How do you cover a patch of greasy side chains when acidic ones are scattered all around it? That is the problem posed by this site on coenzyme PQQ synthesis protein D, or PqqD, from Desulfoferula mesophilus.

Here is the target: MSLQIKGFDVHSETIAGETVIVHLATGNYYSLRGVGTAIWKLIETGAGEERITQCLAEHYGRSVEELKKDVGDFIARLRMEELIEDGQAGQDAAGLALDTQSLESAYAPPTIETYSDMQELLLIDPVHEVDDTGWPNKGSDAN

And here is our starting minibinder, 91 residues long: MTEEEERRLRMRRFKFKLAVAIMRLYIAYEESGGGPSDEALEIFEAIIEYFEENGYFEEFDEFAKEDPDFAELREVFEEFRRLYEELRRRR

The predicted pose of the binder on its target:
């Protein structure tokens, strides 16, 4: 069972170990660090929940059972925020590697910070500026 | 928390919001075919107002001197500022 980023409206960048995520349909944005960033990057490469848990367990020298709830709760939160969805079957392939650049030696459960205080500017687009009955052809040049 | 730790937290928070603002501007820029647009101008005006209202510009130059990643983000933001000012003059 693989996971994937919920495509069109979700954008992210990782800068110096912090992952910035924007959701252009809800106007929320998010910060991930540490284990959260590592999980996000694994999802970007098509990892599923079991594979993610295995990678973290190996890195921290813990059992999968010790980490299963933390990873599961975090992934449930990402789904609730509409940031991820189920991926294509068979995508949870070998060769996935944990990015350790964002990780400290001591394990801490993954967390996500959620923000909505820039919602108005994130929602500025032709669809947002008109009601559901408005015309979709706004602002685009012929190029 | 020490004064230095508080200051570094403020820098990280502003760097994060600056990254969000730039991502939004790039999306608008791409939607308009790679050029300035009324939509991009509207978004940039909203970003400026938000940053001014929250006092984020007060430490802009100082943080750029300390953090190369912040400096890169600031440079990109200033490129958008120059485009915005050109569009505003034409109106």
């Amino acid at each position: 069972m693989s996971l994937q980023i919920k495509g069109f409206d979700v954008h992210s960048e990782t800068i110096a170990g912090e992952t910035v995520i924007v959701h252009l349909a809800t106007g929320n944005y998010y910060s991930l660090r540490g284990v959260g960033t590592a999980i996000w990057k694994l999802i970007e490469t098509g990892a599923g929940e079991e594979r993610i848990t295995q990678c973290l367990a190996e890195h921290y020298g813990r059992s999968v059972e010790e980490l299963k709830k933390d990873v599961g709760d975090f992934i449930a939160r990402l789904r609730m925020e509409e940031l991820i969805e189920d991926g294509q079957a068979g995508q949870d392939a070998a060769g996935l590697a944990l990015d350790t650049q964002s990780l400290e030696s001591a394990y801490a459960p993954p967390t996500i910070e959620t923000y909505s205080d820039m919602q108005e500017l994130l929602l500025i687009d032709p669809v947002h500026e008109v009601d559901d009955t408005g015309w979709p052809n706004k602002g685009s040049d012929a190029n | 928390m020490t004064e230095e730790e508080e200051r570094r937290l403020r820098m990280r928070r502003f760097k994060f919001k600056l990254a969000v603002a730039i991502m939004r501007l790039y999306i608008a820029y791409e939607e308009s075919g790679g050029g300035p647009s009324d939509e991009a101008l509207e978004i940039f005006e909203a970003i400026i107002e938000y940053f001014e209202e929250n006092g984020y510009f007060e430490e802009f130059d100082e943080f750029a001197k300390e953090d190369p990643d912040f400096a890169e983000l600031r440079e990109v933001f200033e490129e958008f500022r120059r485009l915005y000012e050109e569009l505003r003059r034409r109106r």

The binder's first helix lies across target strands carrying V20, V22 and Y29. Both its first and second helices meet a target stretch where M118, L121, L122 and I124 mingle with D117 and E120. All structures and binding effects here come from a computer model's assessment of the interface, and none is measured. Each mutant is made from the best design so far, which we'll call the template.

We begin in the second helix with Y50F, a change that seems to help predicted binding. The tyrosine hydrogen-bonds to target D117 and rests against D117 and M118. Without the hydroxyl, the ring lies against target M118, E120 and L121, surroundings that may suit a plain hydrocarbon better. Elsewhere, binder R12 gains a salt bridge to target E113, and binder K17 loses its hydrogen bond to target Y29. This mutant becomes the template.

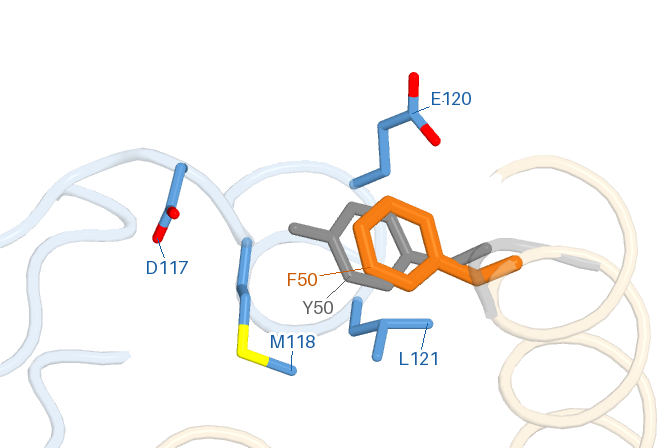
Y50F beside target D117, M118, E120 and L121, with the old binder laid onto the new pose, the old side chain gray, the new one orange and target residues blue. In every panel, a dashed line is a polar contact in that particular model; some don't hold up in repeat predictions, and the text doesn't count them.

The E42D variant is predicted to engage the target about as strongly as the template does. The glutamate touches target P126 but also sits near the like charge of E129, while the shorter aspartate makes no lasting contact. Perhaps losing a contact and easing a repulsion cancel out. We keep E42.

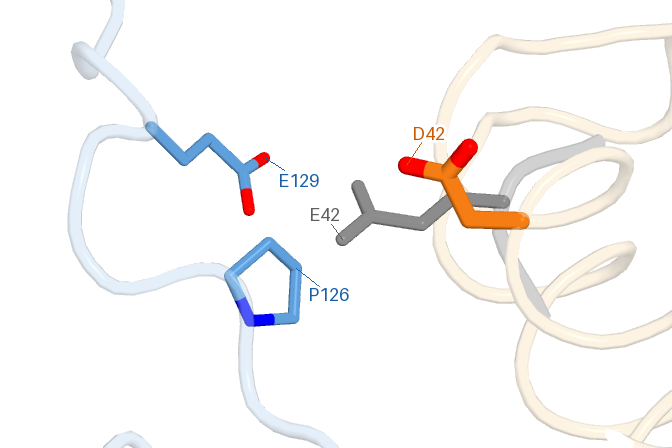
E42D with target P126 and E129.

Incorporating R12Q/R24K/I27F is expected to reduce affinity sharply. In the template, R12 pairs with target E18 and E113, R24 hydrogen-bonds to the backbone of target L121 and I124, and I27 touches target H11 and L24. The mutant cannot be placed reliably on the target, so we have no new contacts to read, and we cannot single out a culprit. All three mutations are dropped.

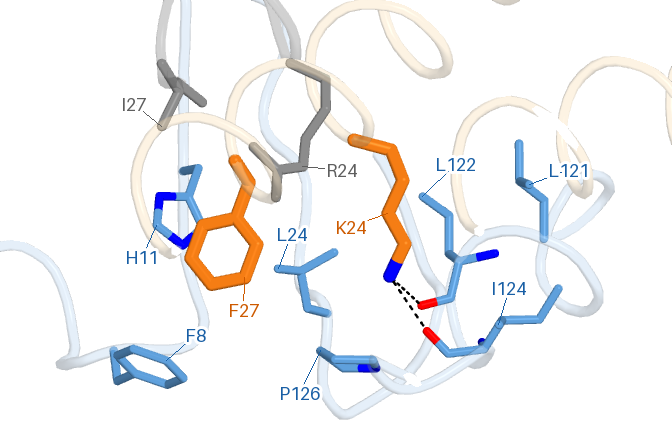
R24K and I27F among target residues including H11, L24, L121 and I124.

With M23L in place, the modelled target is engaged less well than by the template. The methionine reaches across target H11, S12, E13, V20 and V22. The leucine holds no stable contact, and the binder adopts a different pose. A flexible, unbranched chain may fit this strand surface in a way that a branched one cannot. M23 stays.

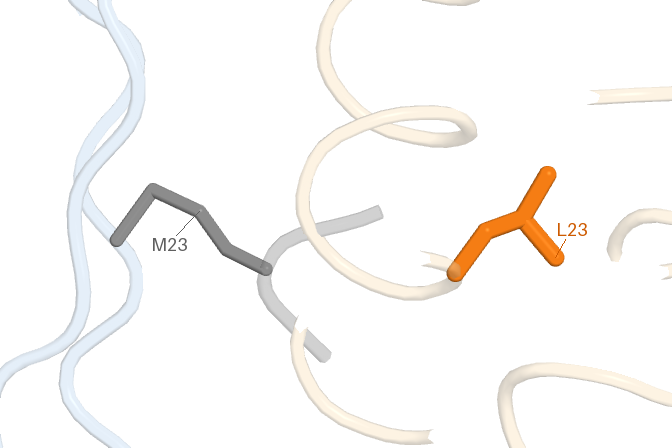
M23L, with the old binder laid onto the new pose and no target residue near enough to draw.

If we apply A46K, predicted binding stays about flat. The alanine only grazes target L121 and I124, whereas the lysine leans on I124. Binder R24 also picks up contacts, but binder E39 leaves target P126 and comes near the like charge of D125. The gains and losses may offset each other, and the template is unchanged.

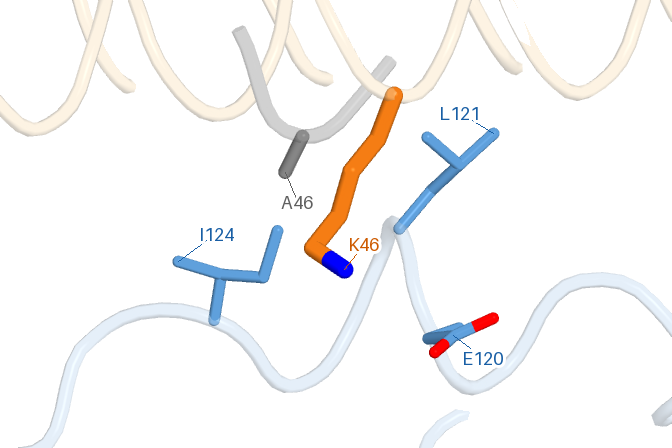
A46K near target E120, L121 and I124.

By the calculation, V20A in the binder's first helix appears to boost binding. The valine touches target V22, Y29, M118 and L122, and the alanine keeps only Y29. Binder F16 also loses target Y29 and Y30. However, binder A19 now reaches the target's V20, and binder R24 hydrogen-bonds to the backbone of target L122. A smaller side chain may let the helix seat more comfortably, even at the price of some contacts. V20A joins Y50F in the template.

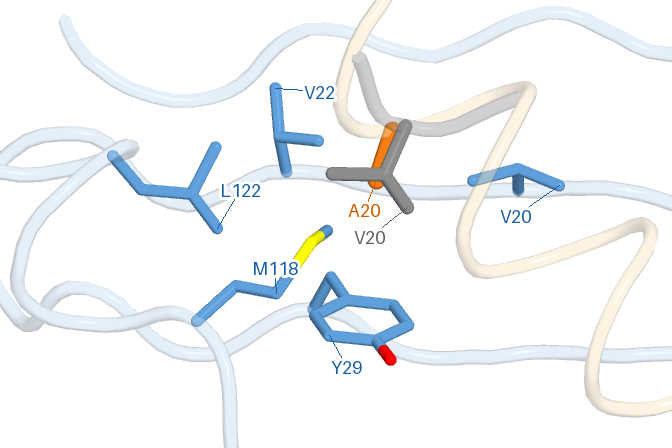
Binder V20A facing target V20, V22, Y29, M118 and L122.

The R24Y change seems to hurt predicted binding. The arginine hydrogen-bonds to the backbone of target L122 and I124. The tyrosine bonds to the backbone of target L121, I124 and D125, and lies against target L24, L121, L122 and P126. That looks like a richer interface, so the contacts don't explain the result. We keep R24.

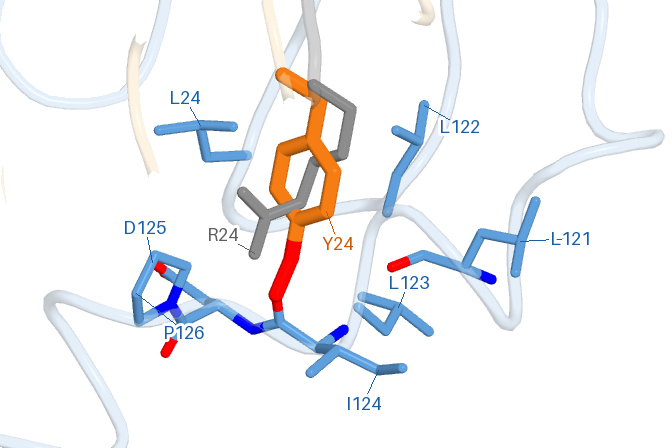
Binder R24Y with target L24 and the stretch from L121 to P126.

The M23L variant, now made on the template carrying V20A, is predicted to engage the target far less strongly than that template does. Once again the methionine's contacts across the strands vanish, the leucine finds no steady partner, and the pose changes. Trimming nearby binder position 20 has not made leucine acceptable, and methionine remains.

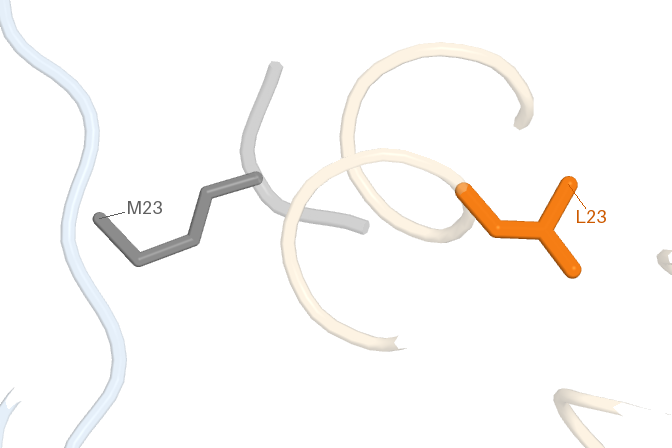
M23L in the V20A background, with the old binder laid onto the new pose and no target residue within drawing range.

Incorporating A21M/E39R/A46E is predicted to reduce affinity. Binder position 21 only brushes target M118, before and after. Position 39 trades its packing against target P126 for a glancing contact with I124, and the new E46 hardly reaches target L121. The pose shifts, and binder R24 loses its hydrogen bond to the backbone of target I124. We can't divide the blame, and none of these is kept.

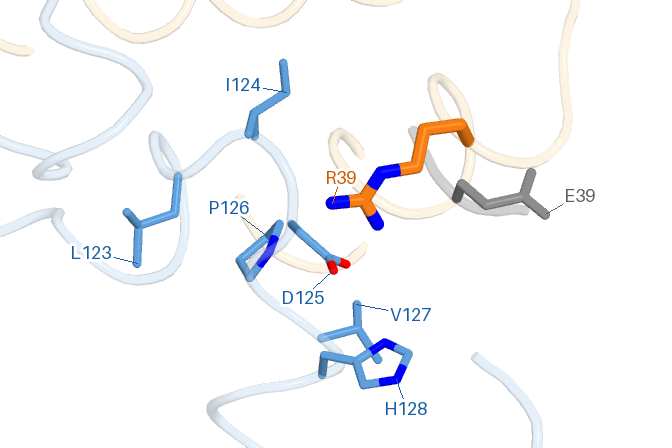
E39R alongside target residues L123 through H128.

With R24L in place, the target is engaged about as well as by the template, the model says. The arginine's backbone hydrogen bonds go, and the leucine nestles against target L121, L122 and P126. Binder I27 and I43 also reach P126. Nonpolar packing can apparently stand in for those bonds, although the tyrosine warns us that more contact need not be better. On a tie, the template stands.

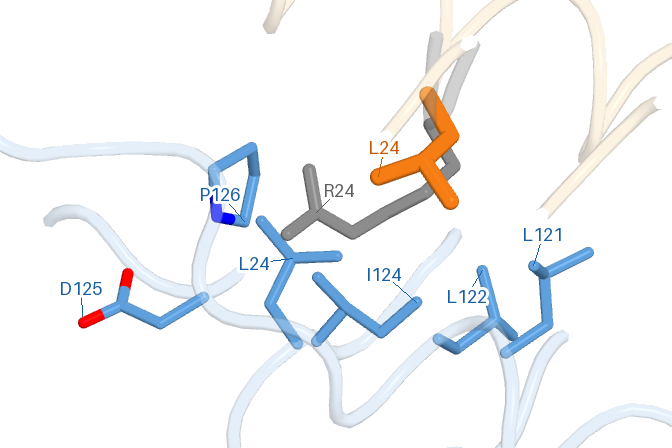
Binder R24L amid target residues including L24, L121, L122 and P126.

If R12D is applied to the binder, computed binding goes down. The arginine forms salt bridges with target E18 and E113, despite lying against the positive R33. The aspartate has no persistent contact, not even with R33. It is probably too short, as well as unsuitably charged for the glutamates. We retain R12.

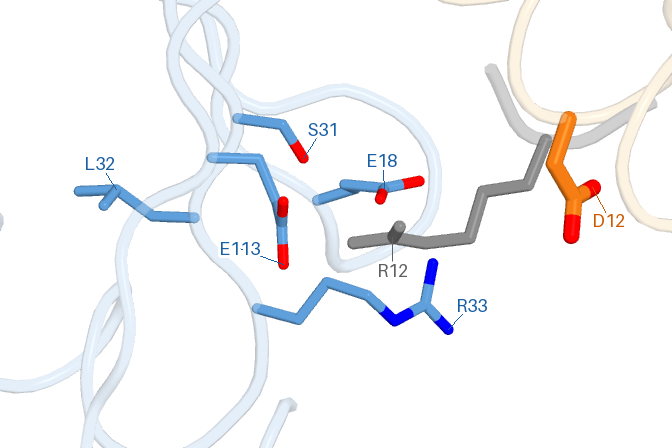
R12D with target E18, S31, L32, R33 and E113.

According to the prediction, R12L/E31K/I43M appears to compromise binding severely. The leucine gives up the R12 salt bridges, and binder position 31 has no steady partner as either residue. At 43, packing against target I124 gives way to faint contact with L121 and D125, and the whole binder sits differently. Losing R12 is a plausible contributor, given R12D, but this mutant doesn't isolate it. We set it aside.

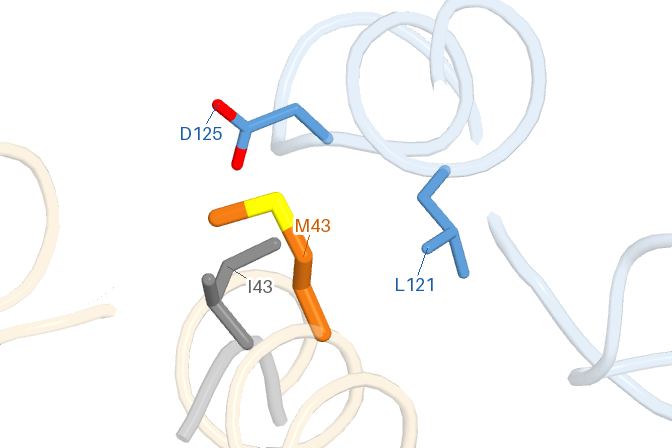
I43M near target L121 and D125, with the old binder laid onto the new pose.

The R13M change seems to hurt in the model. Both side chains rest on target Y115, and as the pose shifts, binder K17 even regains its hydrogen bond to target Y29. The contacts offer no clear explanation, though losing a positive charge near an acidic surface could matter. R13 stays.

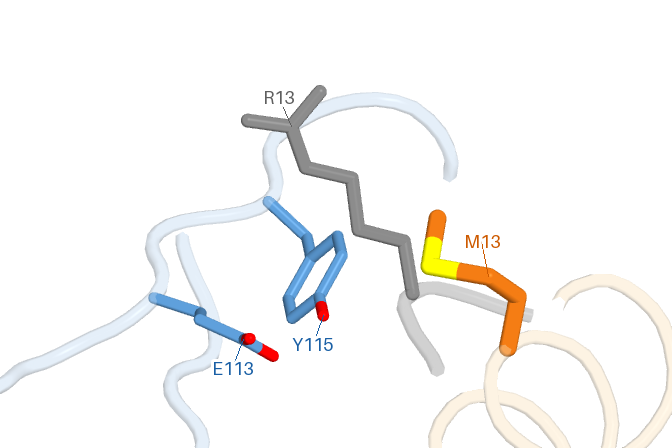
R13M beside target E113 and Y115.

The K17H variant is expected to engage the target far less strongly than the template does. The lysine makes a salt bridge with target D117 and lies along M118. With histidine, no dependable pose emerges. Being shorter and mostly uncharged at neutral pH, histidine is presumably a poor partner for that aspartate. We keep the lysine.

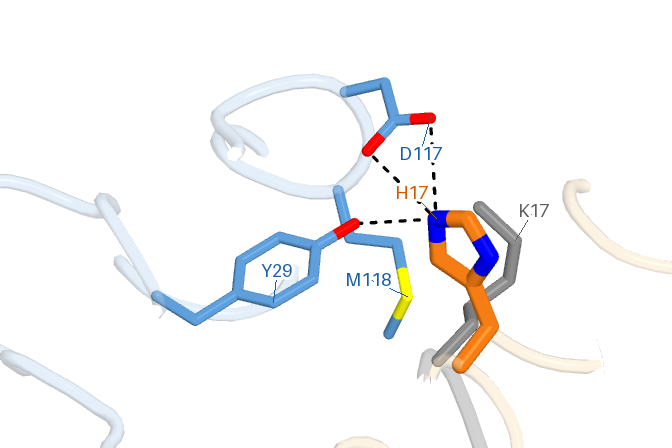
K17H with target Y29, D117 and M118.

Incorporating A19V/R24L/E42Y is predicted to boost affinity. The valine keeps the alanine's contact with target V20 and adds I15. The leucine swaps backbone hydrogen bonds for packing against target L121 and L122. Where E42 merely skims target I124, the tyrosine lies against both I124 and E129. The pose shifts, bringing binder I43 onto target P126 and binder E53 near the like charge of target E120. Since R24L alone is neutral, the gain probably involves one or both of the other mutations, but we can't say which. All three enter the template.

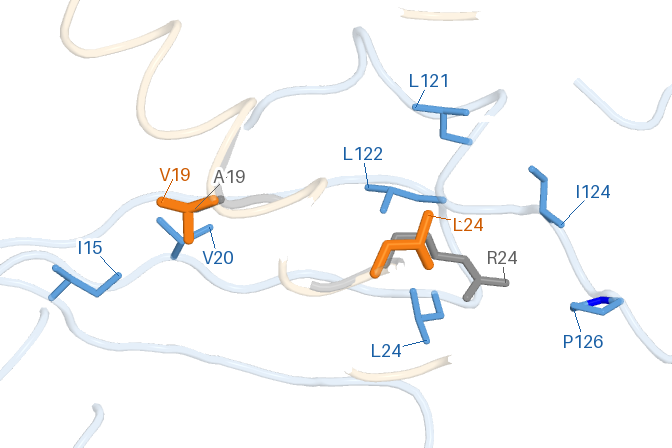
Binder R24L and A19V with target residues including I15, V20, L121 and L122.

With K17I in place, predicted engagement is worse than with the new template. The isoleucine keeps the contact with target M118 and adds Y29, but it cannot form the salt bridge to D117. The pose shifts and binder R13 takes over that pairing, while binder F16, M23 and Y42 lose target Y115, V20 and E129, respectively. Together with K17H, this suggests that position 17 needs a long, positive side chain of its own. The mutation is dropped.

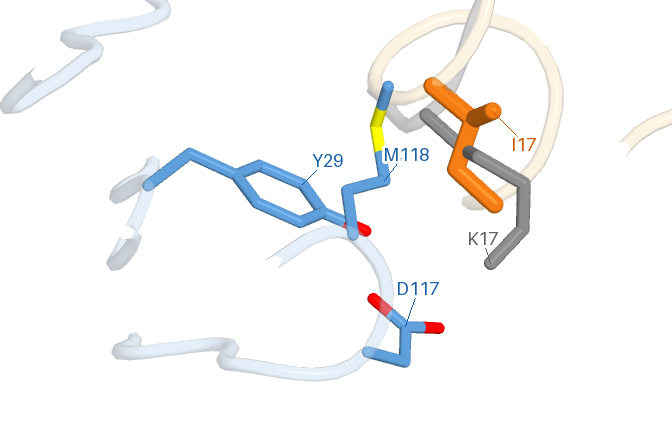
K17I facing target Y29, D117 and M118.

So the best design is A19V/V20A/R24L/E42Y/Y50F, which has a confidently modelled interface and is predicted to bind far better than the starting design.

Its sequence is: MTEEEERRLRMRRFKFKLVAAIMLLYIAYEESGGGPSDEALYIFEAIIEFFEENGYFEEFDEFAKEDPDFAELREVFEEFRRLYEELRRRR

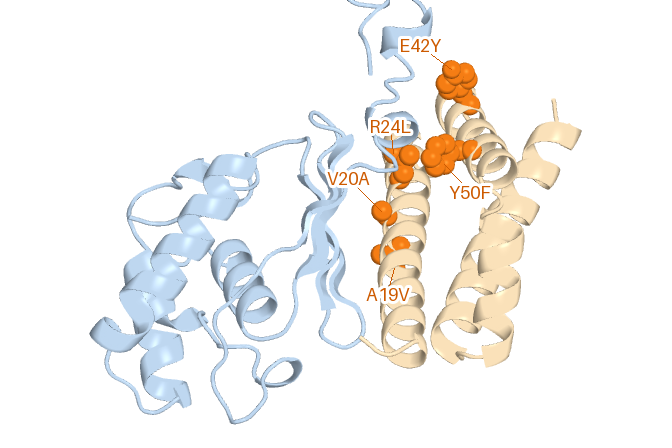
The whole final complex, with the target pale blue, the binder pale orange and side chains that differ from the start as orange spheres.

What, then, does this target want? Over its strands, the predictions favor a nonpolar face built from binder F16, V19, A20, M23 and I27. Shape matters here, with methionine preferred to leucine at 23 and alanine to valine at 20. Against the target stretch from M118 to P126, they favor hydrophobic and aromatic side chains, supplied by binder L24, Y42, I43, I47 and F50. Phenylalanine beats tyrosine at 50, while leucine and arginine do about equally well at 24. Remember that V19 and Y42 are supported only as part of a combination, and that the case for F16, I27, I43 and I47 rests mainly on their contacts.

Around that core, the predictions favor long, positive side chains: binder R12 for target E18 and E113, binder K17 for target D117, and binder R13 beside target Y115. They argue against giving up those charges, putting tyrosine at 24, or treating leucine as a safe substitute for the methionine at 23.